Designing a nanobody against an ABM domain protein

The target is an ABM domain-containing protein from Enterobacterales, and the sequence used may be just one domain of it. The binder is a nanobody of 122 residues.

Target sequence: MSDKPILIIASMIAKPGKGDELYEVLQRCVPPSRLEQGNVHYDLYRSVENSDSFLFHETWKNAAAVDLHEAQPHFLTLLKEAGPLLAEAPLINKI

Starting nanobody: QVQLVESGGGLVQAGGSLRLSCAASGSTSGIDPIGWYRQAPGKQRELVAVISSRGRTGYADSVEGRSTISSDNAKNTVYLQLSSLKPEDTAVYYCNALIINIGSPSLFEDYWGQGTQVTVSS

Here is the predicted structure of the unmutated complex.
Amino acid sequence: MSDKPILIIASMIAKPGKGDELYEVLQRCVPPSRLEQGNVHYDLYRSVENSDSFLFHETWKNAAAVDLHEAQPHFLTLLKEAGPLLAEAPLINKI
Amino acid sequence: QVQLVESGGGLVQAGGSLRLSCAASGSTSGIDPIGWYRQAPGKQRELVAVISSRGRTGYADSVEGRSTISSDNAKNTVYLQLSSLKPEDTAVYYCNALIINIGSPSLFEDYWGQGTQVTVSS
Repeated sequence: MSDKPILIIASMIAKPGKGDELYEVLQRCVPPSRLEQGNVHYDLYRSVENSDSFLFHETWKNAAAVDLHEAQPHFLTLLKEAGPLLAEAPLINKI
Repeated sequence: QVQLVESGGGLVQAGGSLRLSCAASGSTSGIDPIGWYRQAPGKQRELVAVISSRGRTGYADSVEGRSTISSDNAKNTVYLQLSSLKPEDTAVYYCNALIINIGSPSLFEDYWGQGTQVTVSS
């Protein structure tokens, strides 16, 4: 059970007018996340219909890989910089 | 408030071992995970190992097989055992305690110790 792949769907909505700023913050996390040993894929999407709306689609090899990812400096930087730009709390689903 | 105090660093010959300790005090509820990081001169701080509140561990590739992270919850202390040390392991080692609260505007709180120096001579 603990070694099963973990799928993460994380959605975020920027404050009005902050969509481009949020994009820059989020996209900087993509390359270093993809270099993590436990990452299967790490994809950022921006809604065509609402340019303030974003989604991460990620798969990690197991729960330990997620633990490592969520302690990485690049992830913590994302949280620190994204927080002020968000209109509401992120919605995170781990499957 | 959480206070973190690292200890156990020092000068050691290549091939040697050290055990680092991170003692947590204060309002420690909600901490998950605790991690060890290191920063060599002129380099960015990097993650070394992490331990969750339920004891699940993760290790950076650079130390996998040469390190063990463990906890003693009765003492609110997390340990990092380093073995087969190399000069490249020379750095200041920091522990970090995270309280992730994505329902809060800040999304998380983190607490860092002051660090302990590990120096590995050839």

The site is a largely helical stretch of the target from Ala63 to Gly83, together with nearby loop and strand residues. At the start, the binder's CDR2 lies against the target's Ala63 to Ala71, its framework residues Tyr37 and Leu47 sit around the target's Ala71, and its CDR3 covers Leu76, Leu79 and their neighbours. Residues are numbered sequentially along each chain, without an antibody numbering scheme.

All structures and outcomes here are computed predictions, untested by experiment. Every swap is made in the binder, and each trial is built on and compared with the best design so far, called the incumbent.

Trial 1. The swaps are R56K and T57S in CDR2. Arg56 forms a salt bridge with the target's Asp67 and rests against Ala63 and Ala64, while Thr57 only grazes Ala64. The variant ranks far lower than the starting design and has no reliable pose. Lysine keeps the charge, so arginine's reach and broad tip may matter in this design, though the threonine swap could also be responsible.

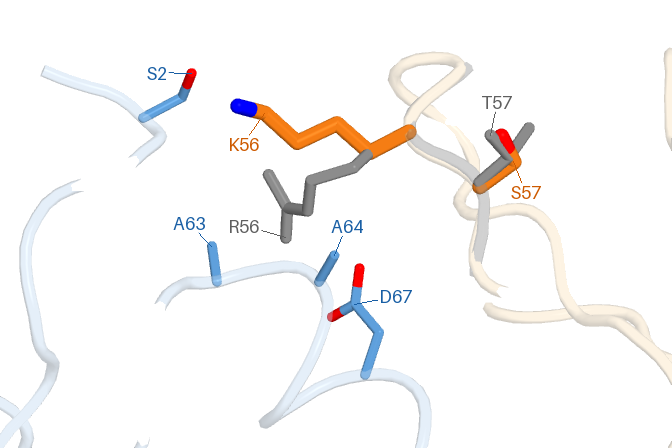
R56K and T57S overlaid near the target's Ala63, Ala64 and Asp67, with old side chains gray, new ones orange and target residues blue. Dashes in these pictures mark polar contacts in a single prediction; some don't hold up in repeat predictions, and the text doesn't count them.

Trial 2. V50R in CDR2 is paired with I102E in CDR3. Val50 sits against the target's Asp67, Leu68 and Ala71, and Ile102 brushes Ala89, Pro90 and Ile92. Predicted binding is reduced, and the binder cannot be placed with confidence. Both swaps bring charge to largely nonpolar surfaces, where shedding water is likely to be costly.

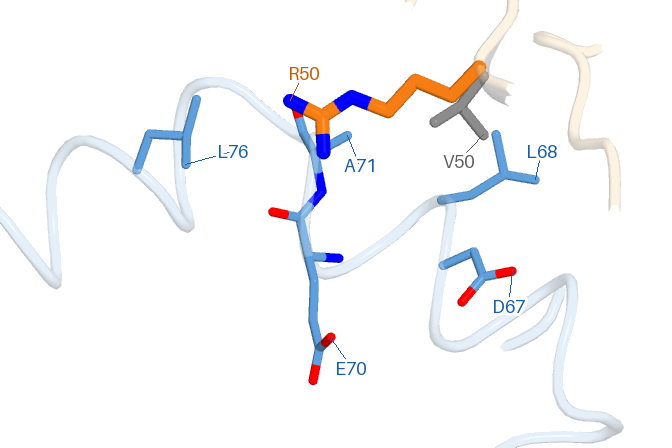
V50R overlaid beside the target's Asp67, Leu68 and Ala71.

Trial 3. V50W and R56L alter the valine over the target's Leu68 and Ala71 and the arginine paired with Asp67. This design scores far below the incumbent, with no dependable pose. Tryptophan may be too large for the space valine fills, and leucine cannot form a salt bridge. Either could account for the result.

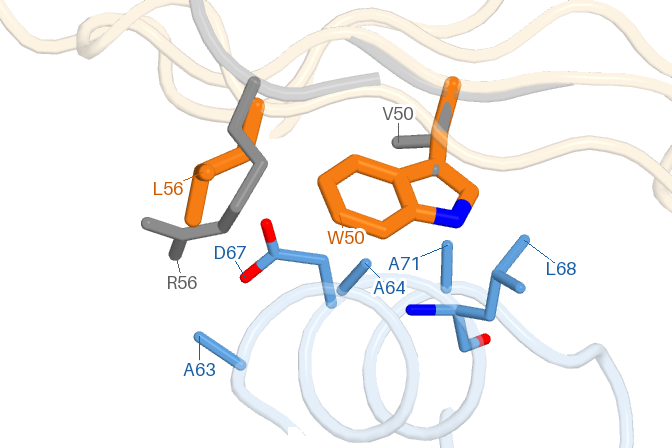
V50W and R56L overlaid near the target's Asp67, Leu68 and Ala71.

Trial 4. R56N and G58N replace the partner of the target's Asp67 and a glycine that just reaches Leu68. The pair ranks far lower, and its placement is uncertain. Asparagine is short and neutral, so it probably cannot stand in for the binder's Arg56 here, while a side chain at 58 may add crowding. The starting design remains the incumbent.

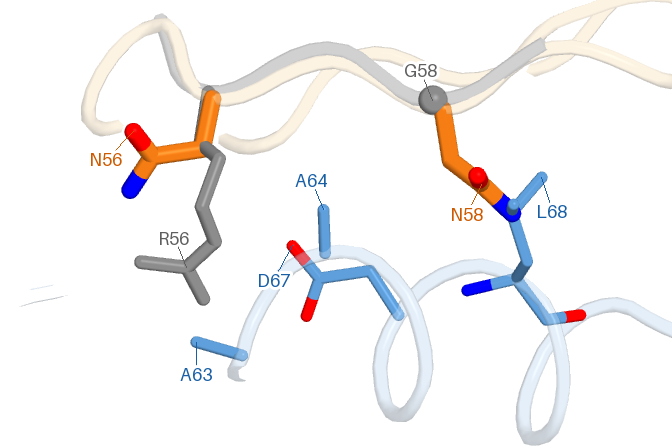
R56N and G58N overlaid near the target's Ala64, Asp67 and Leu68.

Trial 5. S52N in CDR2 comes with I102Y in CDR3. Ser52 has only a faint contact with the target's Asp67, as Ile102 does with Ala89, Pro90 and Ile92. Predicted binding is greatly improved, and this becomes the incumbent. Asn52 hydrogen-bonds to Asp67, and Tyr102 lies against Leu79 and Ile92. The pose shifts, with the binder's Tyr37 trading its hydrogen bond to the target's Ala71 backbone for one to Lys80. A polar partner for the acid and a ring for the nonpolar patch both seem apt, but their contributions cannot be separated.

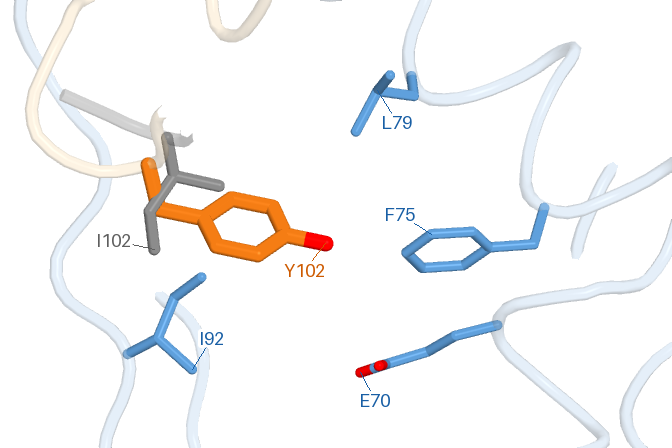
I102Y with the target's Glu70, Phe75, Leu79 and Ile92.

Trial 6. The swaps are Y102F and S106R in CDR3. Tyr102 covers the target's Leu79 and Ile92, and Ser106 skims Gly83. The result scores below the incumbent. The binder adopts a different pose, with Phe102 against the target's His57 and Arg106 forming a salt bridge with Asp43, close to the like charge of Arg34. The new arginine may favor this other surface, although the lost hydroxyl could also play a part.

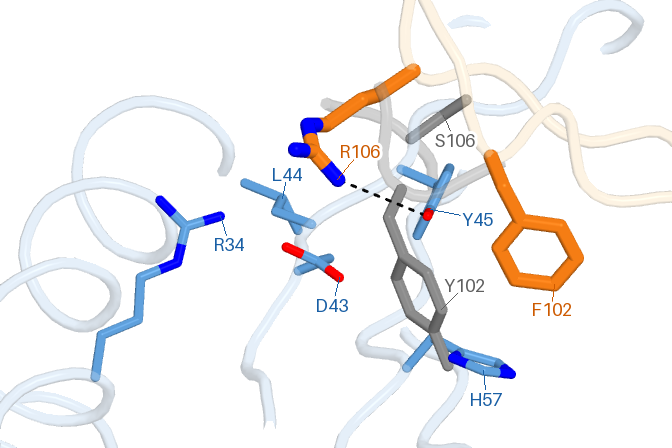
S106R and Y102F, with the earlier binder overlaid, near the target's Arg34, Asp43 and His57.

Trial 7. S104V and S106T exchange two CDR3 serines, the first lightly touching the target's Ala89 and Pro90, the second Gly83. Predicted binding is sharply reduced. Val104 meets the target's Glu88, Thr106 finds no lasting partner, and the binder's Tyr37 and Leu47 lose their packing against Lys80 and Leu76, respectively. Both new side chains branch next to the backbone, which may disturb the shape of the loop.

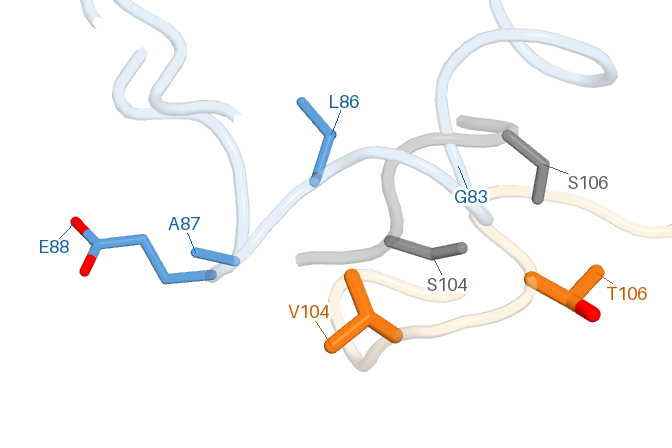
S104V and S106T, with the earlier binder overlaid, near the target's Gly83, Leu86 and Glu88.

Trial 8. N52L is combined with L107F. Asn52 hydrogen-bonds to the target's Asp67, and Leu107 nestles among Leu79, Ala82, Gly83, Leu86 and Pro90. The variant ranks far lower, and no pose can be trusted. Leucine at 52 cannot donate that hydrogen bond, and a rigid ring at 107 may fit the hollow poorly.

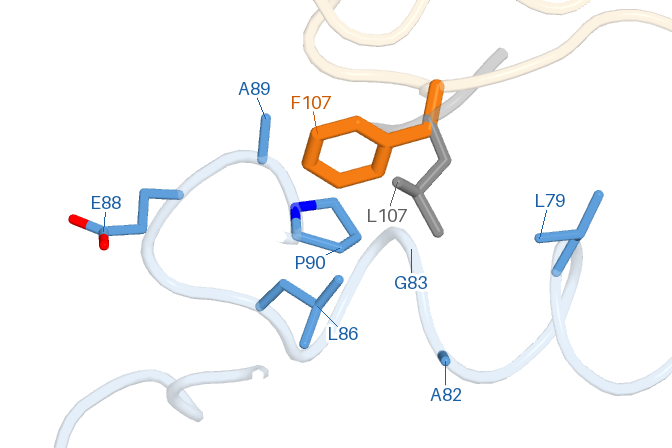
L107F among the target's Leu79, Gly83, Leu86 and Pro90.

Trial 9. R56S and L107F change the arginine lying against the target's Asp67 and Leu68 and the leucine between Leu79 and Pro90. This design scores far below the incumbent. Ser56 offers Asp67 a hydrogen bond in place of the salt bridge. Phe107 leaves the target's Leu79 and Ala82 for Glu88 and Ala89, which the binder's Pro105 stops touching. The ring appears to displace the loop, but it has not been tried alone.

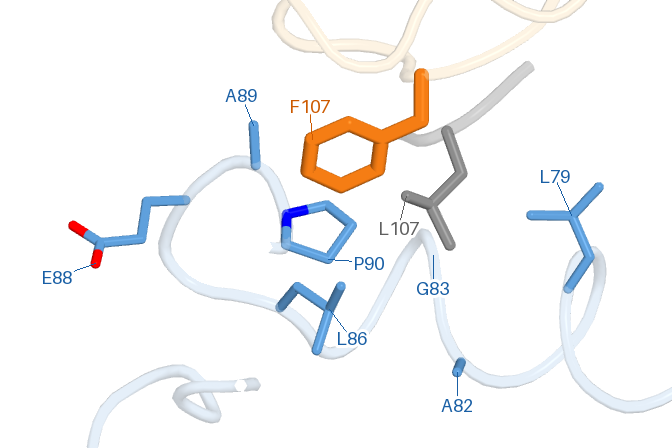
L107F with the target's Leu79, Glu88, Ala89 and Pro90.

Trial 10. The single swap P105Q replaces a CDR3 proline that rests against the target's Glu88 and Ala89. Predicted binding is much reduced. The pose is different, and Gln105 makes no consistent contact. Proline restricts the backbone, so it probably holds CDR3 in a shape that presents its nonpolar side chains to the target.

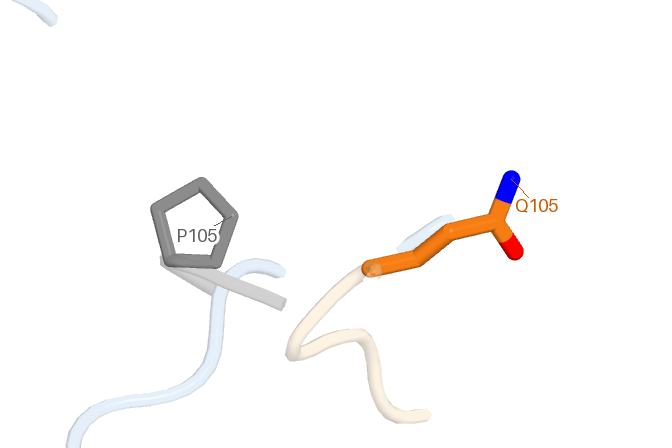
P105Q, with the earlier binder overlaid and no target residue close enough to draw.

Trial 11. I100F changes a CDR3 isoleucine in contact with the target's Leu79. The variant ranks higher and takes over as the incumbent. Phe100 reaches Phe75 and Leu76 as well as Leu79. The pose shifts, and the binder's Tyr37 leaves the target's Lys80 to regain its hydrogen bond with the Ala71 backbone. The larger ring likely fills this hydrophobic patch more completely, and here the gain belongs to one swap.

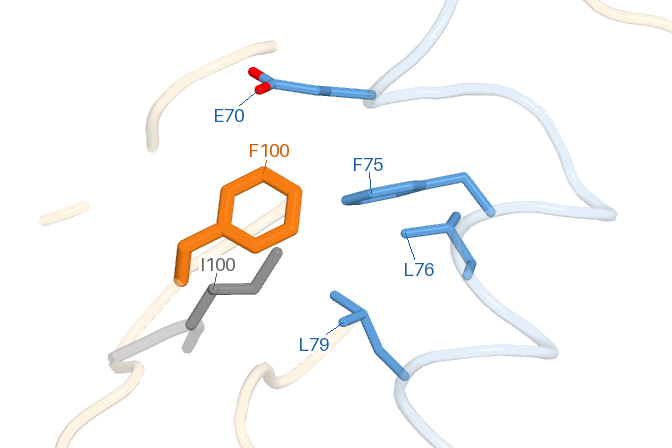
I100F with the target's Glu70, Phe75, Leu76 and Leu79.

Trial 12. P33K in CDR1 is paired with D110A in CDR3. Pro33 has no stable contact in the incumbent, and Asp110 only grazes the target's Lys80. Predicted binding is improved, and both swaps are carried forward. Lys33 forms salt bridges with the target's Asp67 and Glu70, while Ala110 has no steady partner. A positive charge between these acids is the likelier explanation, although it is not tested separately.

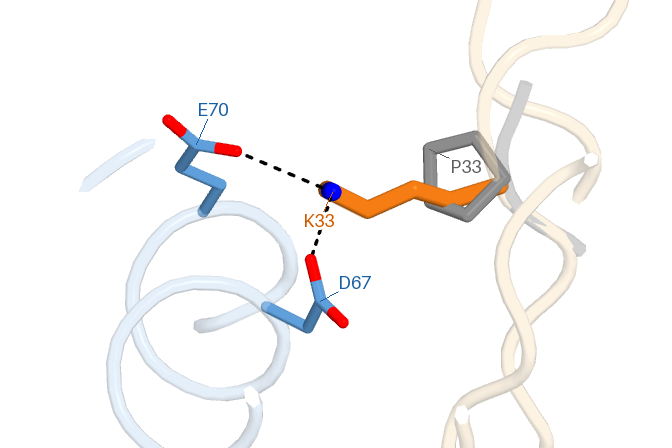
P33K with the target's Asp67 and Glu70.

Trial 13. G58E adds a side chain where the binder's glycine just brushes the target's Ala64 and Leu68. It scores below the incumbent. Glu58 makes fuller contact with both residues, so more contact is not necessarily better. The likely cost is a carboxylate pressed against nonpolar surface, close to the acidic Asp67.

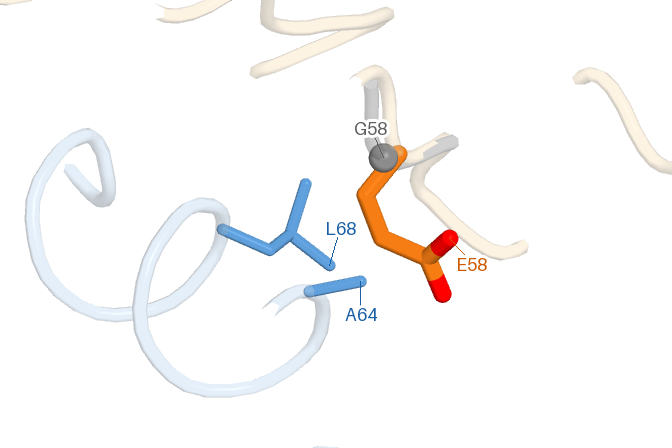
G58E with the target's Ala64 and Leu68.

Trial 14. N52H replaces an asparagine that by now only lightly touches the target's Asp67. Predicted binding is essentially unchanged, and the incumbent stays. His52 lies against Asp67, which suggests that this position accepts more than one polar side chain now that the binder's Lys33 and Arg56 both engage the acid.

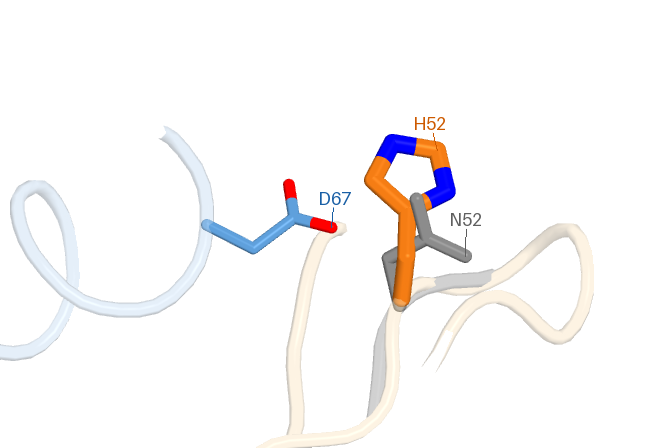
N52H with the target's Asp67.

Trial 15. The swaps are R56M and Y59I. Arg56 touches the target's Ala63 and pairs with Asp67, and Tyr59 skims Leu68. The design ranks about level with the incumbent and is not kept. Met56 contacts the target's Met1 instead, and Ile59 stays at the edge of Leu68. Earlier variants lacking Arg56 ranked far lower, but all had a second swap and none had Lys33, whose salt bridges may now make the arginine dispensable.

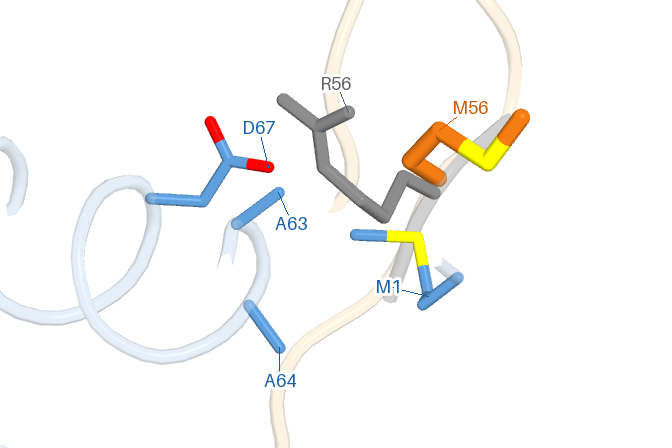
R56M with the target's Met1, Ala63, Ala64 and Asp67.

Trial 16. Y102W enlarges the ring that covers the target's Leu79, Pro90 and Ile92. The variant scores about the same, so tyrosine stays. Trp102 keeps Leu79 and Ile92 but not Pro90, and the binder's Phe100 loses touch with the target's Leu76. The patch seems to accept either ring without rewarding extra bulk.

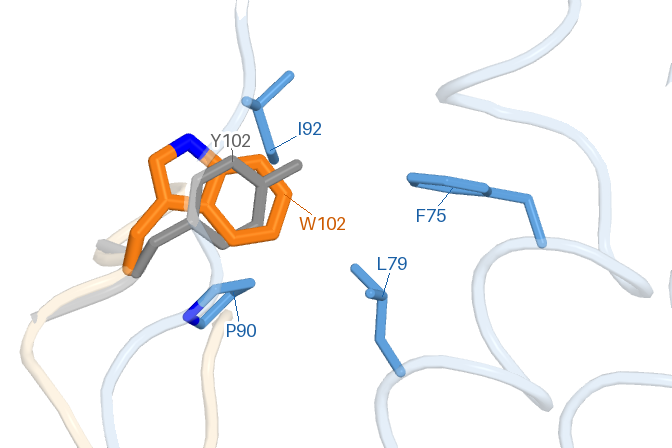
Y102W with the target's Phe75, Leu79, Pro90 and Ile92.

Trial 17. T57N alters a CDR2 threonine in glancing contact with the target's Ala64. Predicted binding hardly changes, and the incumbent stands. Asn57 is just as peripheral, so this side chain probably contributes little to the interface.

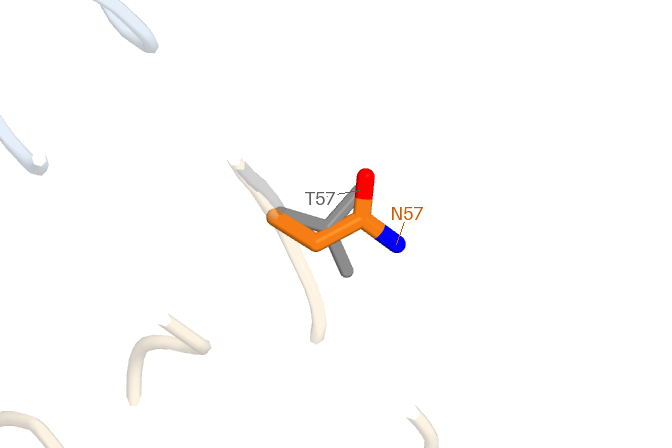
T57N, with no target residue close enough to draw.

Trial 18. K33F is combined with L98E. Lys33 bridges the target's Asp67 and Glu70, and Leu98 in CDR3 lies against Ala71 and Leu76. The variant ranks far lower, with no credible pose. A ring now replaces the charge that faced the acids, and a charge replaces the leucine that faced nonpolar residues. Both are plausible mismatches, and neither is isolated.

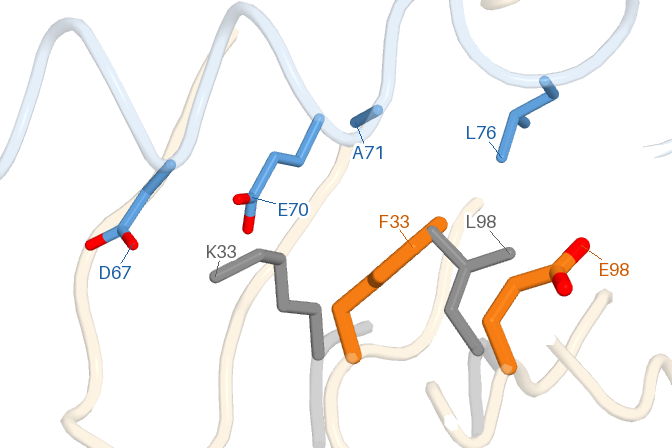
K33F and L98E overlaid near the target's Asp67, Glu70, Ala71 and Leu76.

The best design overall is that of trial 12, which carries P33K, S52N, I100F, I102Y and D110A. It ranks far higher than the start, and its interface is predicted with confidence.

Final nanobody: QVQLVESGGGLVQAGGSLRLSCAASGSTSGIDKIGWYRQAPGKQRELVAVINSRGRTGYADSVEGRSTISSDNAKNTVYLQLSSLKPEDTAVYYCNALIFNYGSPSLFEAYWGQGTQVTVSS

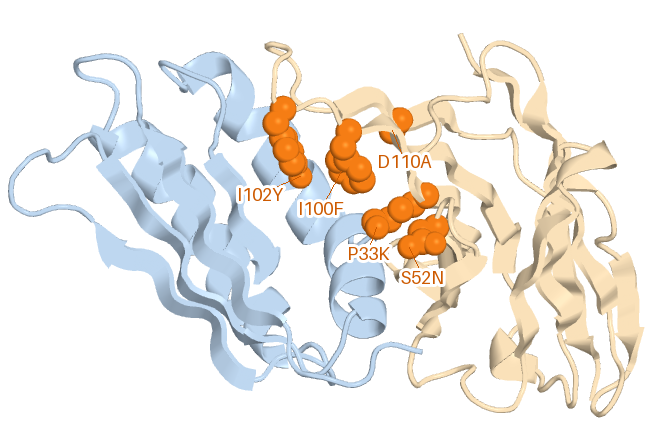
The final complex, with the target pale blue, the binder pale orange and side chains that differ from the start as orange spheres.

The predictions favor a binder that serves both an acidic and a hydrophobic part of this target. For the target's Asp67 and Glu70, they favor positive charge, supplied by the binder's Lys33 and Arg56, with a polar residue at 52. Arg56 appears replaceable once Lys33 is present. Around the target's Leu68 and Ala71, they favor the compact, nonpolar Val50 and Leu47, with Tyr37 hydrogen-bonding to the Ala71 backbone.

For the hydrophobic surface of the target's Phe75, Leu76, Leu79, Pro90 and Ile92, the predictions favor a nonpolar CDR3: phenylalanine at 100, tyrosine or tryptophan at 102, leucines at 98 and 107, and the original Phe108, with Pro105 probably shaping the loop. They argue against losing that proline or placing glutamate at 58. Less firmly, since the swaps came in pairs, they also disfavor charge at binder positions 50, 98, 102 and 106, large rings at 33, 50 and 107, and branched side chains at 104 and 106.